The target is bacterial thymidylate kinase.

Target sequence: MVQGSLVALEGIDGAGKGTQVDLLVTALRSEGLSVVATREPTDGPHGRQIRARSVAGEVLSPNEQLEAFMLDRAEHVRDLIRPALDEGSVVVTDRYYLSNVAYQGAAGLDPAEILENNAARFPEPDLAILIDLSAEEALRRVDARGEQRNRVFERESFLTRTREIYCSLQLPYLHSVSGETDPQTVHVEIMARVRTLLGRRAG

Starting minibinder: MYEVLDAFMDELARNRDNHPDRDELEAFFQARLSEFVDRVNASDDFSDEEKEKISRALSKLVDIYLDNDDFYHRLLFGI

This is the structural model for those sequences.
């Protein structure tokens, strides 16, 4: 049986990942492929705990955050990702472990250590797409959706560092596309990369 | 508090894919929010201050479930 493909979409907040997951999944399914759409943090108990702590105003250290994400990922991989890959499905995930590398790295942890520890435990993406976008534009998009503009300078500074870490990664499966253009243009570029991946694996 | 938040998140997650139109999904989530807030306000288990805190947290969860990952930095910073 042909092993499935793991495709991760990455980027800072406001990059348009959700829109691009929807477009990609729709397009691949319309071509007759078996596609599983998912996200991290998941809707599982660890993912719910991450969300609950945040909205309750708890402040976790970067290490505590990383531990919580990795517990959620362990369940995600065991219960959904690995079974779907074993069945030959294309798994499209909105965020994966490169999100921890970039975000917890920006928070002060070692990006290389986070990457090494995750790659040792969890399936490596066959393709990861970074939807790249400046922190200023990202916050403009997020705040335009009705968010109050507070702590703009601190938020922009953190997202700039996060973006810089994403852009510094030199991984054979990681490819960048500009998030500055319209969603259909971004989608065409993503689809081109996915088709190249799927053509190589079919051949 | 966490018990209420967890029950609410379970409600949102179970219904997220049942409403592909964004406006319909948002209307559904707002109706569920109102029901949970009413239950919290009617409960004897919480002080007035706790009721306000829980209601604000429930409202933030609606935003997170509608616009997942667009608030990721806020999720991590607790902003």

Every structure and outcome described here is a computed prediction, and no binding has been measured.

## Step 1: Positions 53 and 61

Mutating binder Lys53 to Asn and Leu61 to Val gives a predicted loss, so the starting design remains the current lead. Lys53 only grazes target Ala56, and Asn finds no steady partner. Position 61, also in helix 3, rests against target Val55 with either side chain. The shorter Val may cover that surface less well, but the contacts show no clear cause.

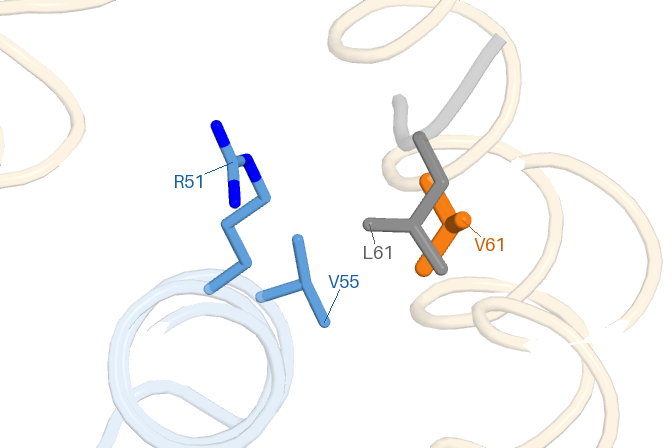
Binder Leu61 to Val beside target Arg51 and Val55, with the old side chain in gray, the new one in orange and target residues in blue. Dashes in these pictures mark polar contacts in a single prediction; only those that persist from model to model count as bonds in the text.

## Step 2: Positions 2 and 63

Tyr2 to Leu with Asp63 to Phe underperforms the lead in silico. In helix 1, Tyr2 lies against target Ala52 and Ala56 and hydrogen-bonds to Glu58. Leu has no hydroxyl for that bond and only brushes Ala52. Binder Phe63 hardly reaches target Glu147, so it probably offers little in return.

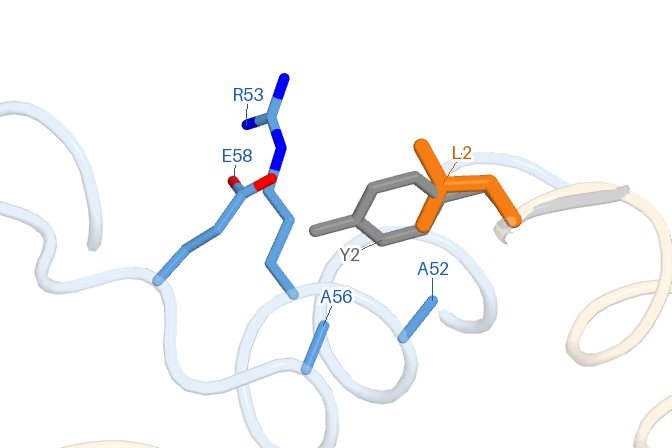
Binder Tyr2 to Leu, with target Ala52, Arg53, Ala56 and Glu58.

## Step 3: Positions 2 and 76

Tyr2 to His with Leu76 to Tyr is inferior by the score. His2 keeps the hydrogen bond to target Glu58 but loses the alanine contacts. In helix 4, Tyr76 leaves target Phe69 and Tyr103 for Ala107 and Phe158, and hydrogen-bonds to Gln65 and Gln104. The binder also shifts on the target, and neither mutation can be blamed alone.

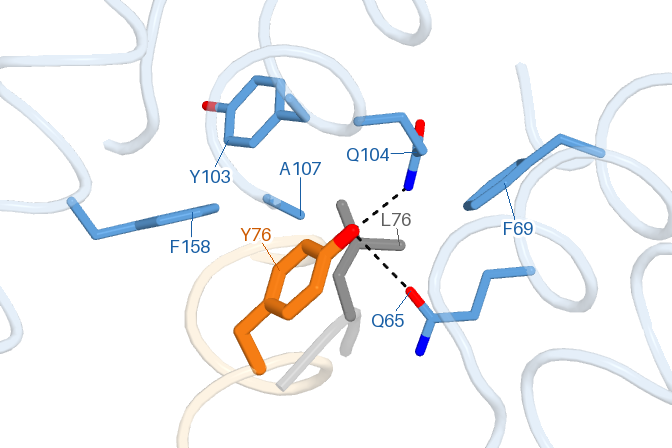
Binder Leu76 to Tyr among target Gln65, Phe69, Tyr103, Gln104, Ala107 and Phe158.

## Step 4: Positions 68 and 79

Asn68 to Asp and Ile79 to Trp are together predicted to be neutral and are not kept. Position 68 trades a hydrogen bond with target Arg51 for a salt bridge with Arg39. At the binder's C-terminus, Trp retains target Arg151, reaches Glu154 and adds a backbone hydrogen bond to Arg155. Extra contacts need not improve a design.

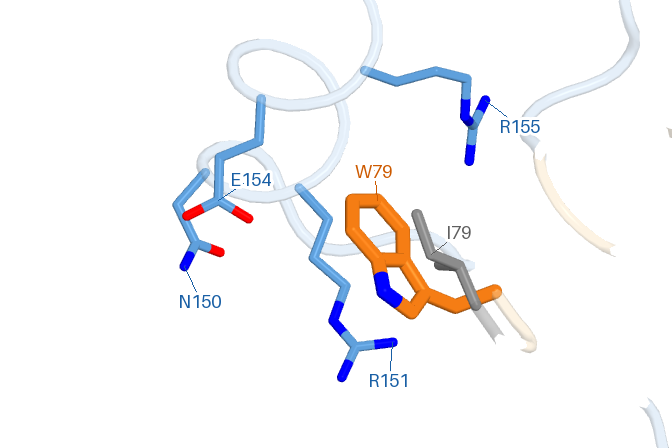
Binder Ile79 to Trp near target Arg151, Glu154 and Arg155.

## Step 5: Positions 57, 65 and 79

Combining Ala57 to Phe, Tyr65 to Ser and Ile79 to Met is expected to reduce affinity. Phe57 extends from target Val55 to Ala56, while Met79 leaves target Arg151 for Ser54 and Val55. Ser65 cannot replace the ring that lay against target Arg51, and binder Arg16 loses its salt bridge to target Asp43. These losses may outweigh the additions.

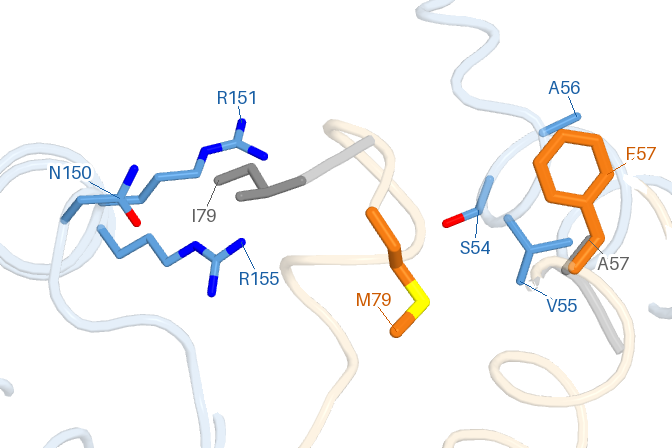
Binder Ile79 to Met and Ala57 to Phe, with target Ser54, Val55, Ala56 and Arg151.

## Step 6: Positions 57 and 69

Ala57 to Leu with Asp69 to Glu is predicted to be deleterious. Locally, both look attractive: Leu57 adds target Ala56, and the longer Glu69 forms a salt bridge with target Lys17 and hydrogen bonds to the backbone of Lys17 and Gly18. However, binder Met1 and Leu5 lose hold of target Ala56 and Ala52, respectively. Bulk at position 57 may displace helix 1.

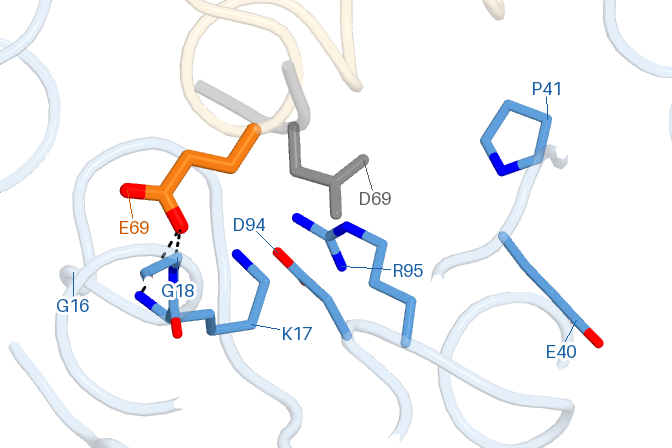
Binder Asp69 to Glu beside target Gly16, Lys17, Gly18 and Asp94.

## Step 7: Positions 68 and 75

Asn68 to Pro with Leu75 to Met outperforms the starting design in silico and becomes the current lead. Pro68 gives up the hydrogen bond to target Arg51 and settles against Arg39; its rigid ring may steady the start of helix 4. The flexible Met75 keeps contact with target Arg51 and the backbone hydrogen bond to Ser54, while exchanging packing against Ile50 and Ser54 for Pro41 and Phe69. Either mutation could supply the gain.

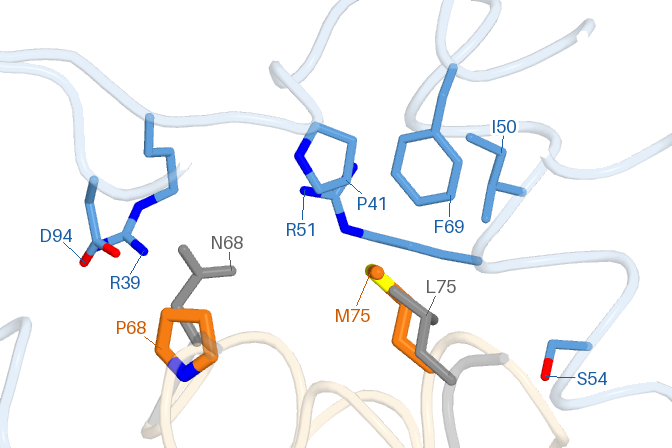
Binder Leu75 to Met and Asn68 to Pro, with target Arg39, Pro41, Arg51, Ser54 and Phe69.

## Step 8: Positions 53, 60 and 69

On the new lead, Lys53 to Leu, Lys60 to Met and Asp69 to Glu give a predicted loss. Leu53 cannot make the lysine's hydrogen bond to the backbone of target Ala56, while Met60 preserves contact with target Val55. Glu69 moves its salt bridge from target Arg39 to Lys17. Glu has now appeared here in two losing variants, though never alone.

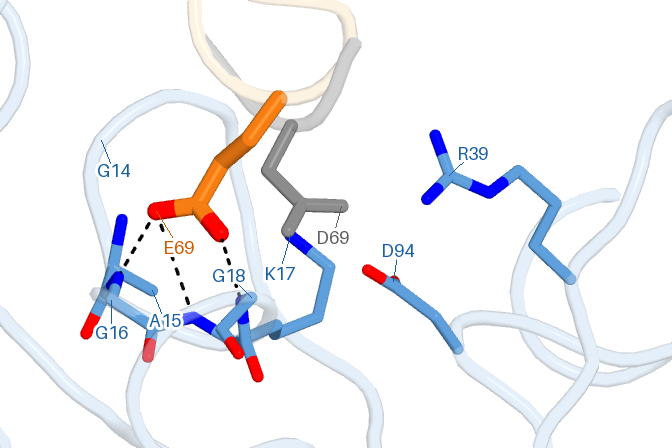
Binder Asp69 to Glu, with target Lys17, Gly18, Arg39 and Asp94.

## Step 9: Positions 60 and 69

Lys60 to Val with Asp69 to Lys is expected to reduce affinity sharply. Val60 still meets target Val55, making the charge reversal the likelier cause. Asp69 sits against target Lys17, hydrogen-bonds to the Gly18 backbone and pairs with Arg39. Lys loses all of this and brings positive charge toward basic residues, which escaping the repulsion of target Asp94 apparently cannot offset.

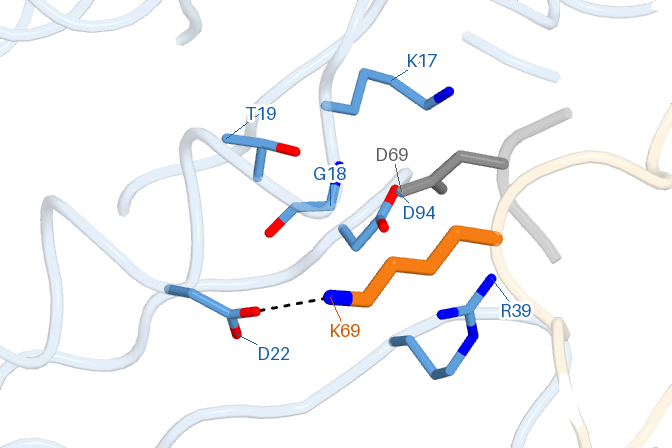
Binder Asp69 to Lys near target Lys17, Gly18, Arg39 and Asp94.

## Step 10: Positions 70 and 72

Asp70 to Gly with Tyr72 to Glu is inferior to the lead by the score. Tyr72 nestles among target Phe69, Arg95 and Tyr103, with a backbone hydrogen bond to Asp13. Glu abandons these for salt bridges to target Arg39 and Arg51, and the binder repositions. Lost aromatic packing is a plausible cause, although Gly70 also loosens contact with target Val142 and may destabilize the helix.

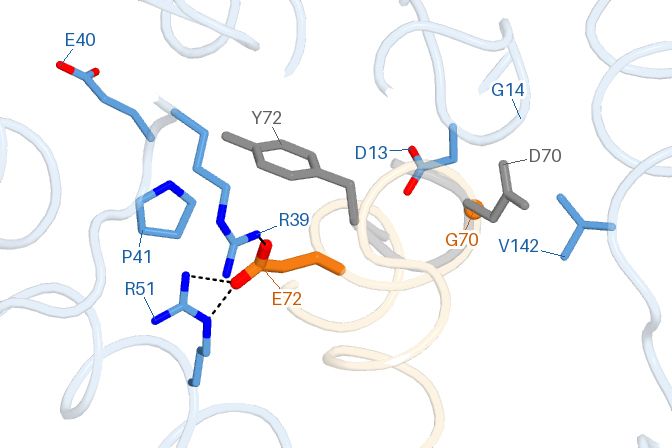
Binder Tyr72 to Glu and Asp70 to Gly, with target Asp13, Arg39, Arg51 and Val142.

## Step 11: Positions 9, 53 and 76

Met9 to Gln, Lys53 to His and Leu76 to Tyr are together expected to enhance affinity, and this variant becomes the current lead. Where Met9 only lay against the target, Gln hydrogen-bonds to target Arg51 and the Arg48 backbone. His53 keeps the bond to the backbone of target Ala56 and also leans on that residue. Tyr76 leaves target Gln65, Phe69 and Tyr103 for Phe158. The same Tyr was part of a losing pair in step 3, so its value may depend on context, or its companions may carry the gain.

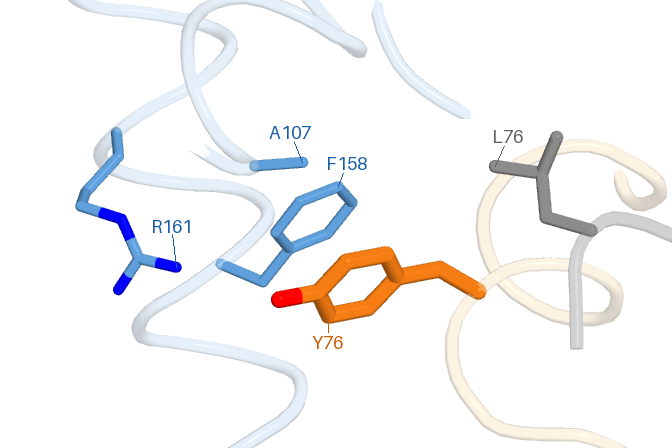
Binder Leu76 to Tyr near target Ala107, Phe158 and Arg161, with the old binder laid onto the new pose.

## Step 12: Positions 67 and 77

Asp67 to Arg with Phe77 to Trp performs about as well as the lead in silico and is not adopted. In the loop before helix 4, Arg67 replaces a salt bridge to target Arg145 with a meeting of like charges. Trp77 touches target Arg151, Glu154, Arg155 and Phe158, just as Phe does. Either both mutations matter little or their effects cancel.

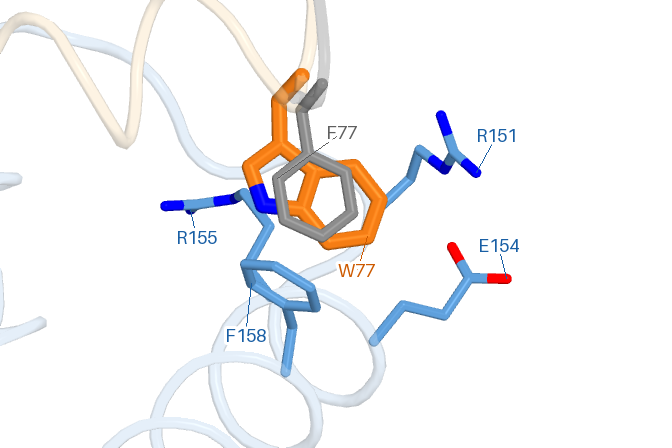
Binder Phe77 to Trp against target Arg151, Glu154, Arg155 and Phe158.

## Step 13: Positions 71, 73 and 74

Phe71 to Leu, His73 to Arg and Arg74 to Val are jointly predicted to be neutral, so the lead stands. Leu71 retains target Pro41, Ile50 and Arg51 but drops Ser54. Arg73 loses the histidine's hydrogen bonds to target Asp13 and Arg155 and puts positive charge beside the latter. Compensation may come from Val74, which newly meets target Ser54 and Val55, and from binder Asp69, which gains salt bridges to target Lys17 and Arg95.

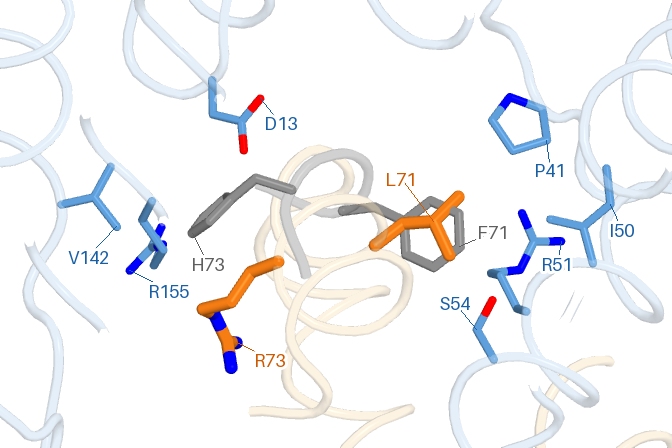
Binder Phe71 to Leu and His73 to Arg, with target Asp13, Pro41, Ile50, Arg51 and Arg155.

## Step 14: Positions 6 and 13

Asp6 to Glu with Ala13 to Ile is level with the lead by the score and is set aside. Either acid at position 6 pairs with target Arg48, and Ile13 reaches that arginine while staying against target Asp43. Binder Asp10 gains a salt bridge to Arg48, but binder Gln9 loses its hydrogen bond to target Arg51, suggesting an even trade.

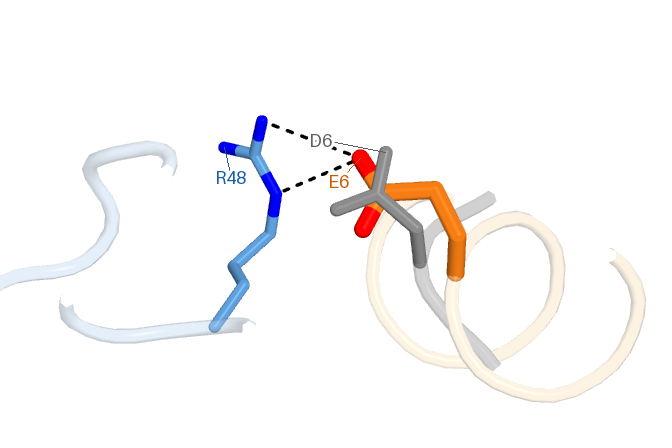
Binder Asp6 to Glu beside target Arg48.

## Step 15: Positions 57 and 68

Ala57 to Ile with Pro68 to Val produces a large predicted loss. Ile57 spreads onto target Ala56 while binder Met1 loses it, as happened with Phe and Leu at position 57. Helix 1 also loses packing against target Arg48 and a hydrogen bond to Arg51. Val68 only skims target Arg39 and lacks proline's backbone constraint, so both helices 1 and 4 may be disturbed.

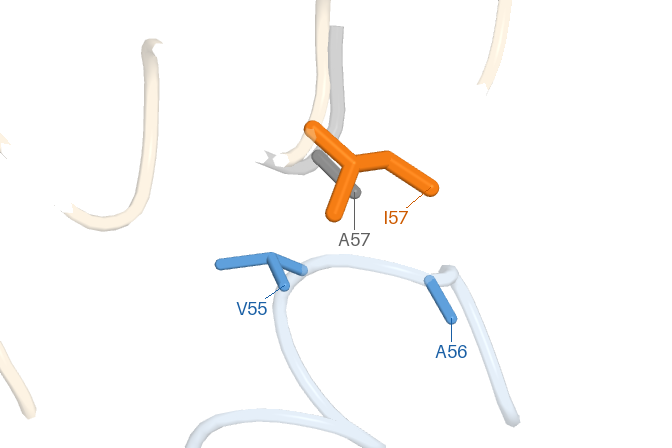
Binder Ala57 to Ile next to target Val55 and Ala56.

## Step 16: Positions 71 and 74

Phe71 to Leu with Arg74 to Val brings no clear predicted change and is not kept. Leu71 holds target Pro41 and Arg51 but releases Ile50 and Ser54. Val74 covers target Ser54 and Val55, whereas Arg merely grazed Asp13. Step 13 differs only by His73 to Arg and fares similarly, which suggests that the histidine is replaceable in this setting.

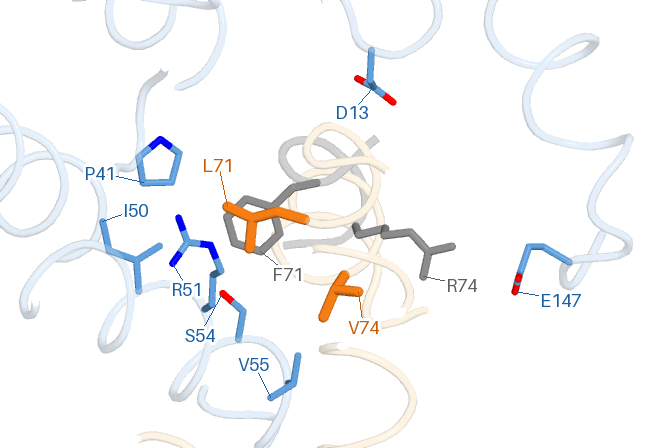
Binder Phe71 to Leu and Arg74 to Val, with target Pro41, Ile50, Arg51, Ser54 and Val55.

## What the predictions favor

The best design comes from step 11 and is superior to the start by the score, with a confidently predicted interface. It carries Met9 to Gln, Lys53 to His, Asn68 to Pro, Leu75 to Met and Leu76 to Tyr.

Final sequence: MYEVLDAFQDELARNRDNHPDRDELEAFFQARLSEFVDRVNASDDFSDEEKEHISRALSKLVDIYLDPDDFYHRMYFGI

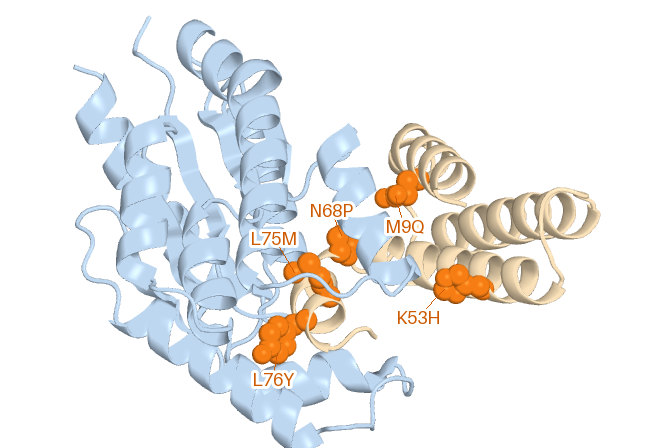
The final complex, with the target in pale blue, the binder in pale orange and side chains that differ from the start as orange spheres.

Binder helix 4 carries much of the modelled interface. The predictions favor Pro68 at its start, Asp69 beside target Lys17 and Gly18, and an aromatic residue at 72 among target Phe69, Arg95 and Tyr103. The best design also places hydrophobic Met75 against target Phe69, and aromatic rings at 76 and 77 against target Phe158. Positions 71, 73 and 74 tolerate the combinations tried.

On helices 1 and 3, the predictions favor side chains that both pack and hydrogen-bond: Tyr2 toward target Glu58, Gln9 toward target Arg48 and Arg51, and His53 toward target Ala56. A small Ala57, with the larger Leu61 and Tyr65, appears to suit the surface around target Val55 and Arg51.

The predictions argue against bulk at 57, Lys or Glu at 69, Val at 68, and removing the tyrosines at 2, 65 or 72. Because mutations were always made in groups, each of these preferences remains an inference.